Substitutions in a nanobody against a plant AP complex sigma subunit

The starting design is a nanobody modelled against a largely helical patch of the AP complex sigma subunit from land plants. All structures and changes in binding described here come from computation, not experiment.

Target: MIQAVMVISTLGKPRLLKFYNFQDSEKHQELVRGVFQLLSARPEGVSNFVEADAIFGPGTRLVYKHLATLYFVFVFDSSENELAMLDLVQVFVETLNRCFKNVCELDIVFNFNKVQ

Starting nanobody: EVQLVESGGGVVQPGGSLRLSCAASGSIDKPLAMAWYRQAPGKQRELVALINLIGRIFSADSVKGRFTISRVNAKDTVYLQMNSLRPEDTALYYCYMKAFQGGRIRKYWGQGTLVTVSS

Structure prediction before any mutation:
């Protein structure tokens, strides 16, 4: 199960946040800071998969893609396939990249929960 | 170098209680999670309980309702209150901390404290 989706700048500013498990919004900024610390502490050229247990609990991992000034992050538990999650983050990044150049369905897809 | 020091282990009868404690030997820049693991003879190390960055508690199903992890506010100290102890809880209990330290994510383990539950 996906626990969270994040887009965070390389300066640590959140651009998009969706939490599926941690609904206490006053804690969200601390979770974002924790994720940023995990990402910014990584050496160059290492795996895009990071243990997230300290932030999201046991058995959680995250996958990320760094593109330009942004980190694109998916947090998931052990029920998810890592290769499928890697493909998902890649598709997500490609879709967002198209959105910056053209009117895009991603705002519609990500905002379908906002229609409430 | 920072070391975790456990205490509170011992021999106790079934149904009894123990309180384990763990403290860091030095200053930690930012603790991210603290936890207790245990390893019974001939078995793999397993998570008992973890307290995460925002204070949310995660416990193994085998200890829910019996064991309580807690953390002293803003300190590098964690406790495990163990109640209704059973012989299958006999194990070496390790303190664990994941922290941001010196610009890196680091994992720290204690040396372990032995808990024996026997009549």

Residues are numbered sequentially along each chain, without an antibody scheme. CDR1 lies near the target's Arg33, Gln37 and Ala54, CDR2 reaches from its Phe22 to its Pro58, and CDR3 touches its Leu38 and Ala41 and forms salt bridges with its Glu51 and Asp53. Each step alters the parent, the best nanobody so far.

The first step combines Lys30→Thr, Leu32→Ala and Ala33→Pro. Lys30 hydrogen-bonds to the target's Gln37 near the like-charged Arg33, Leu32 grazes Gln37 and Ala54, and Ala33 rests on Ala54. The variant comes out far behind in the prediction, with no reliable pose. Proline may distort the loop, but its effect is not isolated.

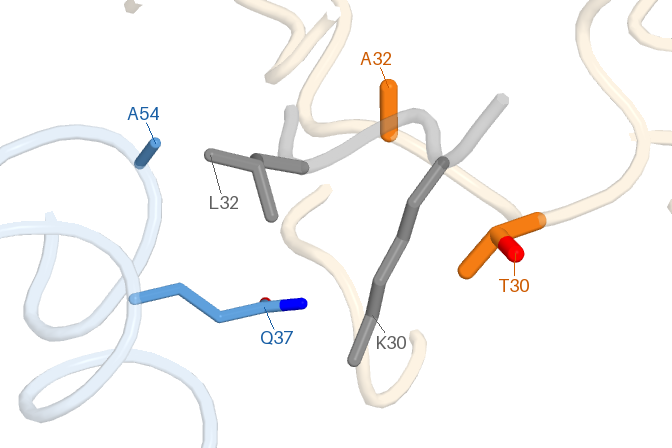
Lys30→Thr and Leu32→Ala near the target's Gln37 and Ala54, with old side chains gray, new ones orange and target residues blue. These views use one predicted model apiece and draw its polar contacts as dashes; the text counts only contacts that most of the models share.

Leu32→Phe and Ala33→Gly revisit those contacts, joined by Phe100→Tyr in CDR3, where the ring lies against the target's Gln37. This is a predicted gain and becomes the parent. Phe32 meets the target's Gly34, Ala54 and Ile55, while Tyr100 keeps Gln37. The binder's Lys98 trades its Glu51 salt bridge for a hydrogen bond to that residue's backbone. The larger ring at 32 plausibly fills space beside small target residues, though the three substitutions share the credit.

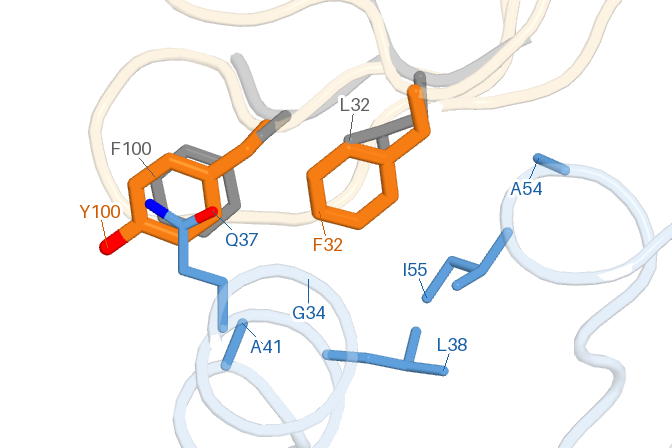
Leu32→Phe and Phe100→Tyr among the target's Gly34, Gln37, Ala54 and Ile55.

Lys30→Leu alone removes both the charge near the target's Arg33 and the hydrogen bond to Gln37. It is predicted to be very harmful, and no dependable pose emerges. Relieving a possible repulsion appears insufficient in this parent.

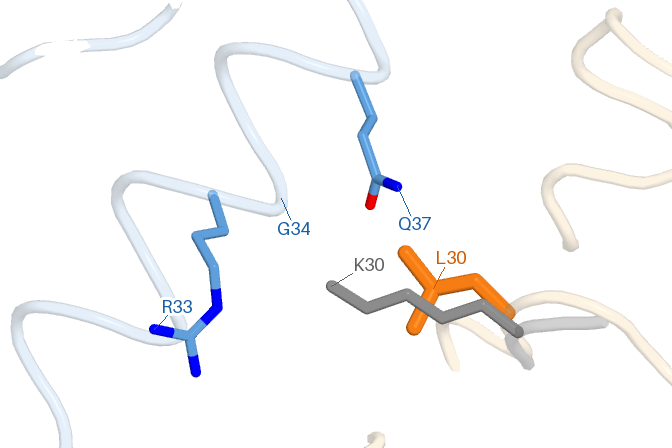
Lys30→Leu beside the target's Arg33, Gly34 and Gln37.

Lys30→Asn comes with Leu53→Phe and Phe58→Met in CDR2. Leu53 touches the target's Glu30 and Ile55 and shares a backbone hydrogen bond with Ala54; Phe58 covers Gly57 and Pro58. A large predicted loss follows. The nanobody relocates, with Phe53 near the target's Leu70 and Phe72, suggesting that the original fit is disrupted.

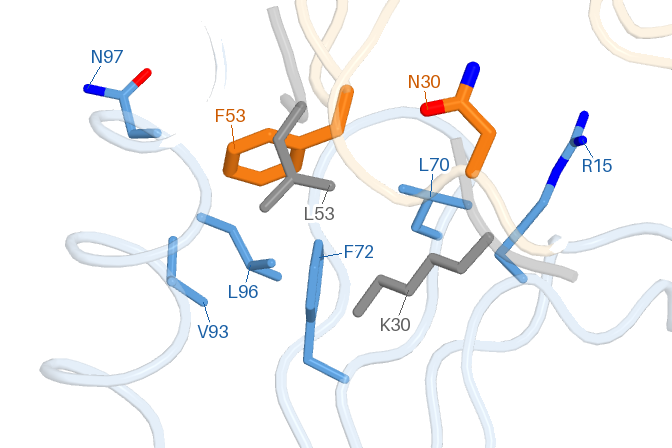
Leu53→Phe and Lys30→Asn with the target's Arg15, Leu70, Phe72 and Leu96.

The next step makes Gly33→Leu, Leu50→Ile and Lys98→His. Gly33 skims the target's Ala54, Leu50 touches Pro58, and Lys98 contacts Ala54 and the Glu51 backbone. The design falls far behind in the prediction and has no convincing pose. Leucine may be too bulky so close to Ala54.

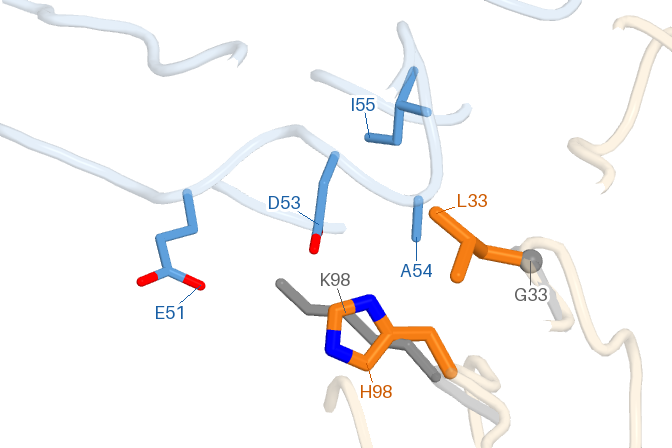
Lys98→His and Gly33→Leu near the target's Glu51, Asp53 and Ala54.

Lys30→Leu, beside the target's Gln37, is now paired with Gly33→Thr by Ala54 and Phe58→Val over Gly57 and Pro58. The predicted loss is large, with no settled pose. Leu30 alone does as much in this parent, so little can be inferred about the other two.

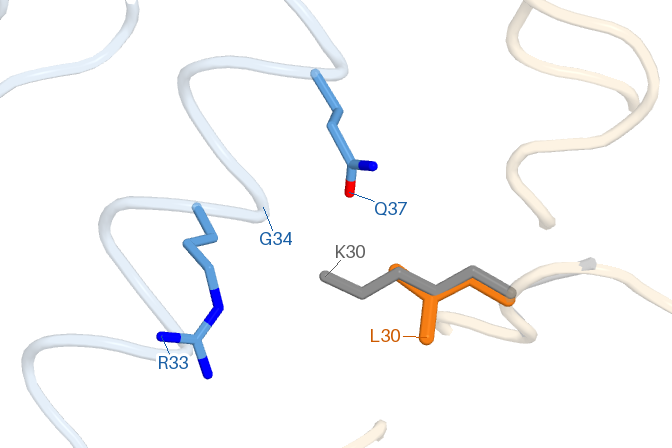
Lys30→Leu facing the target's Arg33 and Gln37.

Asn52→His, Ile54→Val and Ile105→Leu alter CDR2 and CDR3. Asn52 hydrogen-bonds to the target's Ile55 backbone, Ile54 nestles among Phe22, Lys27, Glu30 and Leu31, and Ile105 touches Leu38 and Ala41. Together they are predicted to be very harmful, leaving the placement uncertain. Histidine may miss the backbone bond, or valine may underfill its pocket.

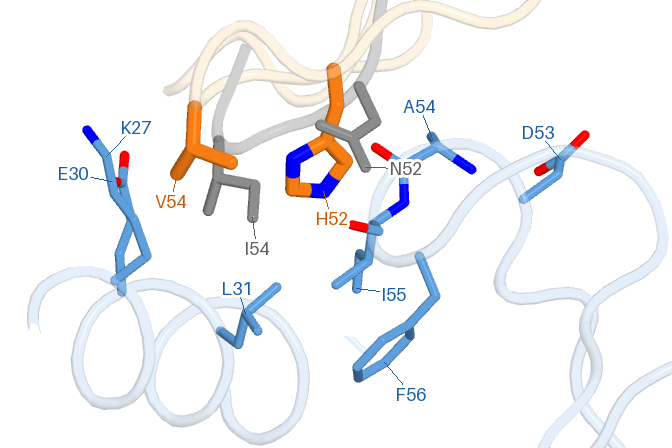
Ile54→Val and Asn52→His near the target's Lys27, Glu30, Leu31 and Ile55.

Lys98→His by itself replaces the side chain contacting the target's Ala54 and Glu51 backbone. It is predicted to be harmless, with no real gain, and is not kept. His98 retains Ala54 without the hydrogen bond, and the binder's Phe32 reaches the target's Leu38. Lysine's charge and bond therefore seem dispensable here.

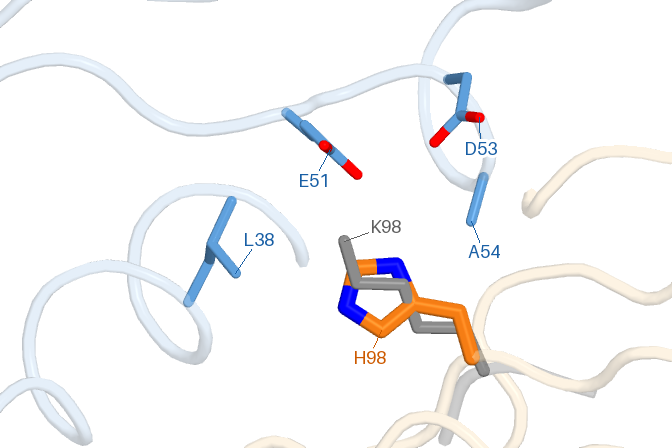
Lys98→His with the target's Leu38, Glu51, Asp53 and Ala54.

Phe32→Ile, Gly33→Ile and Tyr100→Ser change the residues facing the target's Gly34, Ala54, Ile55 and Gln37. The prediction puts this variant far behind, without a trustworthy pose. Losing two rings probably removes packing surface, while isoleucine may crowd position 33.

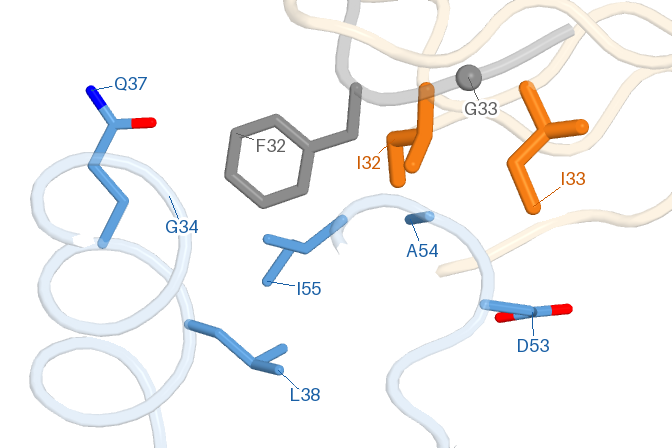
Phe32→Ile and Gly33→Ile among the target's Gly34, Gln37, Ala54 and Ile55.

Leu50→Phe, Ile54→Met and Tyr100→Trp act on the contacts with the target's Pro58, the Phe22 pocket and Gln37, respectively. The result is a large predicted loss and an unresolved pose. All three remain largely hydrophobic, so shape or bulk is the likelier problem.

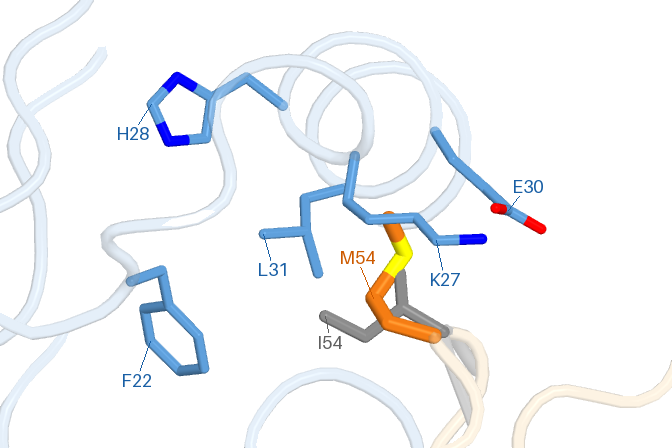
Ile54→Met near the target's Phe22, Lys27, Glu30 and Leu31.

Lys30→Leu and Lys98→His, at the contacts with the target's Gln37 and Glu51, are joined by Pro31→Ile, at a position with no lasting target contact. This comes out ahead in the prediction, and all three pass into the parent. Leu30 now lies against Gln37, His98 keeps Ala54, and Ile31 makes no lasting contact. The binder's Phe32 adds Gln37 and Leu38, Leu50 shifts from Pro58 to Ala54, and Leu53 loses its backbone bond. Replacing proline may let CDR1 accommodate leucine, but Ile31 is never tested alone and the contacts do not explain the reversal.

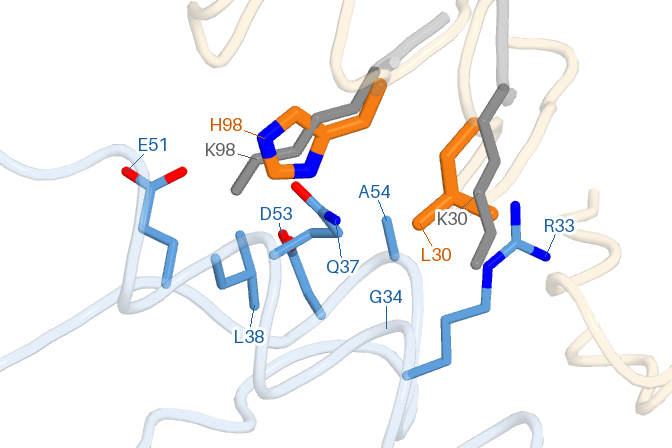
Lys98→His and Lys30→Leu with the target's Arg33, Gln37, Glu51 and Ala54.

Leu50→Arg changes only the side chain now touching the target's Ala54. It is predicted to be very harmful, and no reliable pose remains. A long, charged group probably fits poorly against this small nonpolar surface.

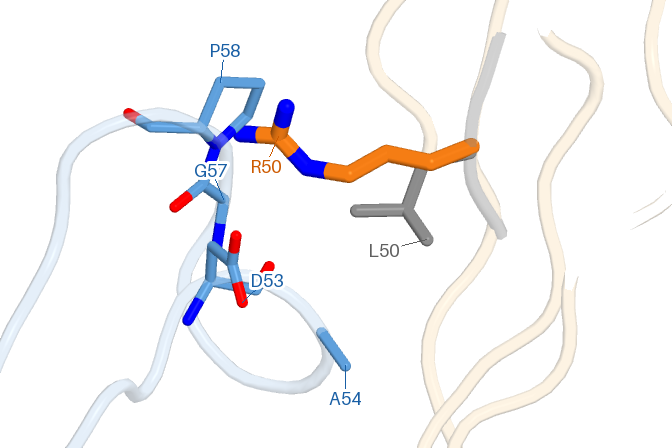
Leu50→Arg near the target's Asp53, Ala54 and Pro58.

Ile105→Val shortens the CDR3 side chain on the target's Leu38 and Ala41. The substitution is predicted to be helpful and is carried forward. Val105 keeps only Leu38, and the binder's Leu53 loses the target's Glu30. Fewer contacts do not explain a gain, though the smaller branch may sit more easily against the helix.

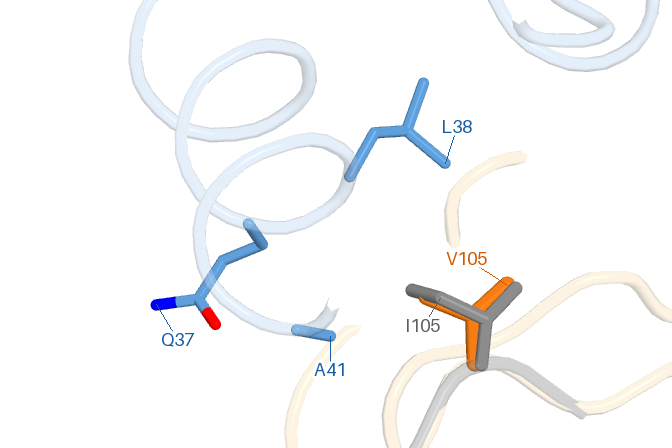
Ile105→Val beside the target's Gln37, Leu38 and Ala41.

Gly55→Asn and Gly102→Arg affect positions with no lasting target contact, while the accompanying Arg56→Lys replaces a residue that touches the target's Phe22 and hydrogen-bonds to the Asn21 backbone. Predicted binding is about unchanged, so the parent stays. Lys56 keeps Phe22 without the bond, which thus seems to add little, and neither other residue engages the target.

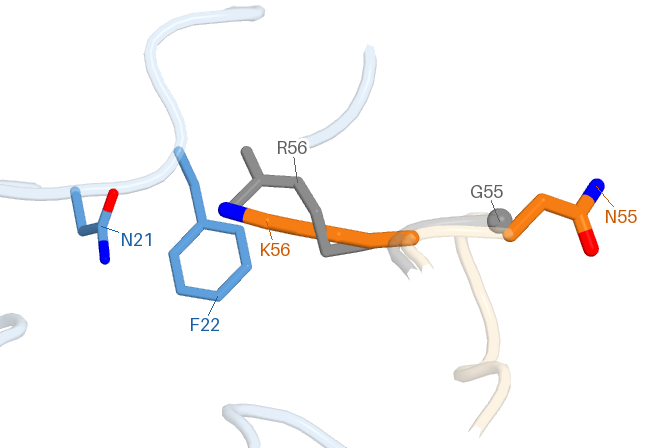
Arg56→Lys and Gly55→Asn near the target's Asn21 and Phe22.

Leu30→Phe, Gly33→Arg and Phe58→Arg follow. Leu30 lies along the target's Arg33 and Gln37, Gly33 skims Ala54, and Phe58 covers Phe56, Gly57 and Pro58. The variant lands far behind in the prediction, lacking a dependable pose. Either arginine could be placing bulk and charge against a nonpolar surface.

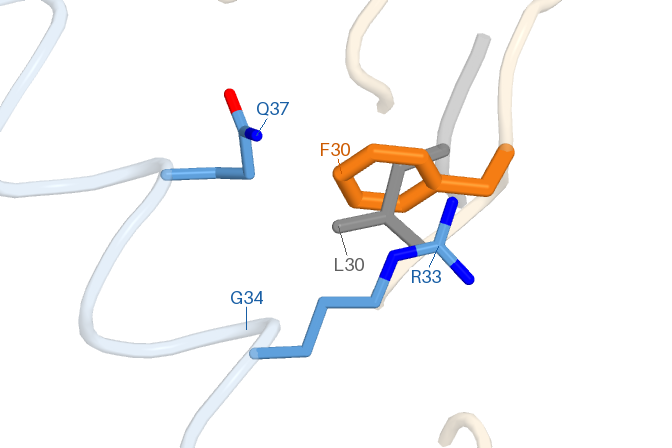
Leu30→Phe beside the target's Arg33, Gly34 and Gln37.

Leu50→Glu, Ile54→Asn and Val105→Gln put polar groups at the contacts with the target's Ala54, Phe22 pocket and Leu38. The predicted loss is large. The nanobody moves elsewhere, where Glu50 pairs with the target's Lys101 and Asn54 touches Leu67 and Asn97. The original site presumably depends on hydrophobic packing at one or more of these positions.

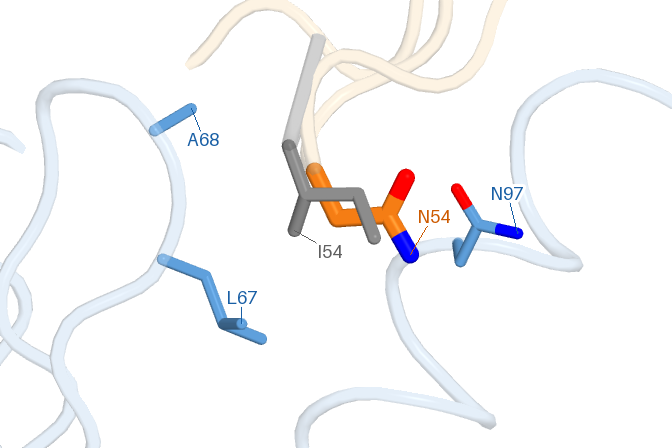
Ile54→Asn with the target's Leu67, Ala68 and Asn97.

Asn52→Tyr, Ile54→Tyr and Arg56→Lys rework the CDR2 residues holding the target's Ile55 backbone, Phe22 pocket and Asn21 backbone. They are predicted to be very harmful. The pose changes, with Tyr52 on the target's Arg98 and Tyr54 on Leu96, Cys99 and Ile108. Since Lys56 is tolerated in another combination, the bulky tyrosines are the likelier cause.

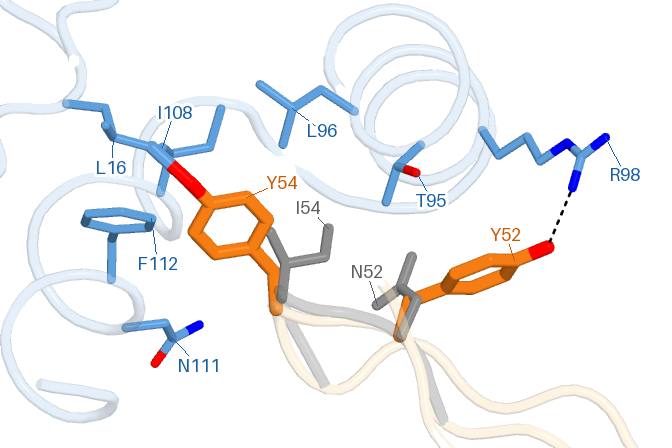
Ile54→Tyr and Asn52→Tyr with the target's Leu96, Arg98 and Ile108.

Gly102→Arg alone alters a CDR3 position with no lasting target contact. The prediction shows essentially no change, and it is not kept. Arg102 also stays clear of the target, probably facing solvent.

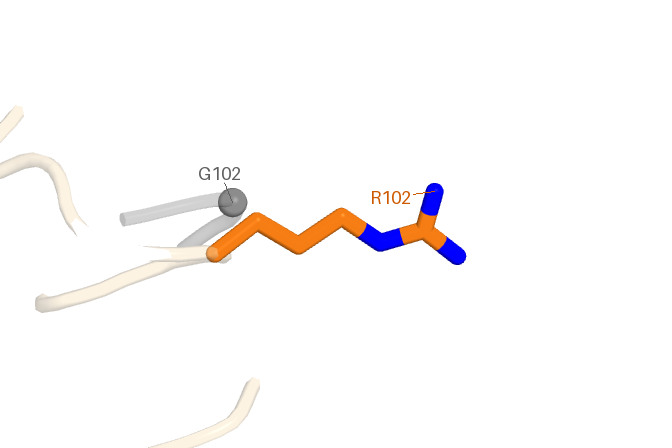
Gly102→Arg, with no target residue close enough to be drawn.

The best design overall is the parent established by Ile105→Val, which also carries Lys30→Leu, Pro31→Ile, Leu32→Phe, Ala33→Gly, Lys98→His and Phe100→Tyr. It comes out far ahead of the start in the prediction, with a confidently modelled interface.

Final nanobody: EVQLVESGGGVVQPGGSLRLSCAASGSIDLIFGMAWYRQAPGKQRELVALINLIGRIFSADSVKGRFTISRVNAKDTVYLQMNSLRPEDTALYYCYMHAYQGGRVRKYWGQGTLVTVSS

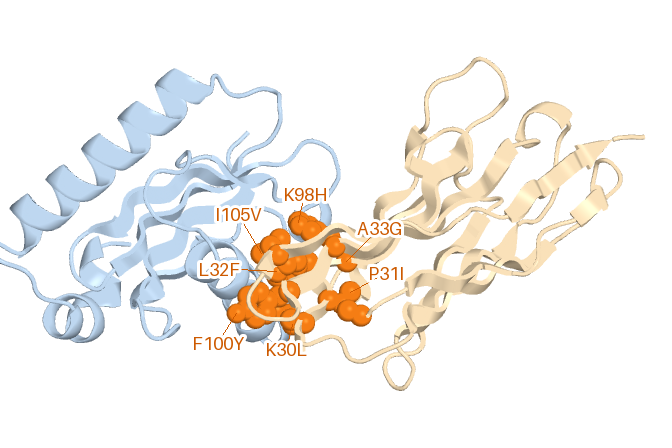
The final complex, with the target pale blue, the binder pale orange and side chains that differ from the start as orange spheres.

The predictions favor closely fitted, mostly nonpolar contacts on this target. Along its helix from Arg33 to Ala41, they favor the binder's aromatic Phe32 and Tyr100, a compact Val105, and Leu30 when accompanied by Ile31 and His98. Near the target's Ala54, they favor a very small residue at binder position 33 and leucine at 50. The binder's Ile54 fills the Phe22 pocket, Asn52 bonds to the Ile55 backbone with Leu53 packing alongside, and Phe58 and framework Leu47 cover Pro58. Lys107 keeps a salt bridge to the target's Glu51, whereas positive charge at binder position 98 or 102 brings no predicted advantage.

The predictions argue against arginine at binder position 50 and against Leu30 on its own. They also disfavor anything larger than alanine at 33 and replacements at 52, 53, 54 or 58, although those are tested only in combinations, so the individual costs remain uncertain.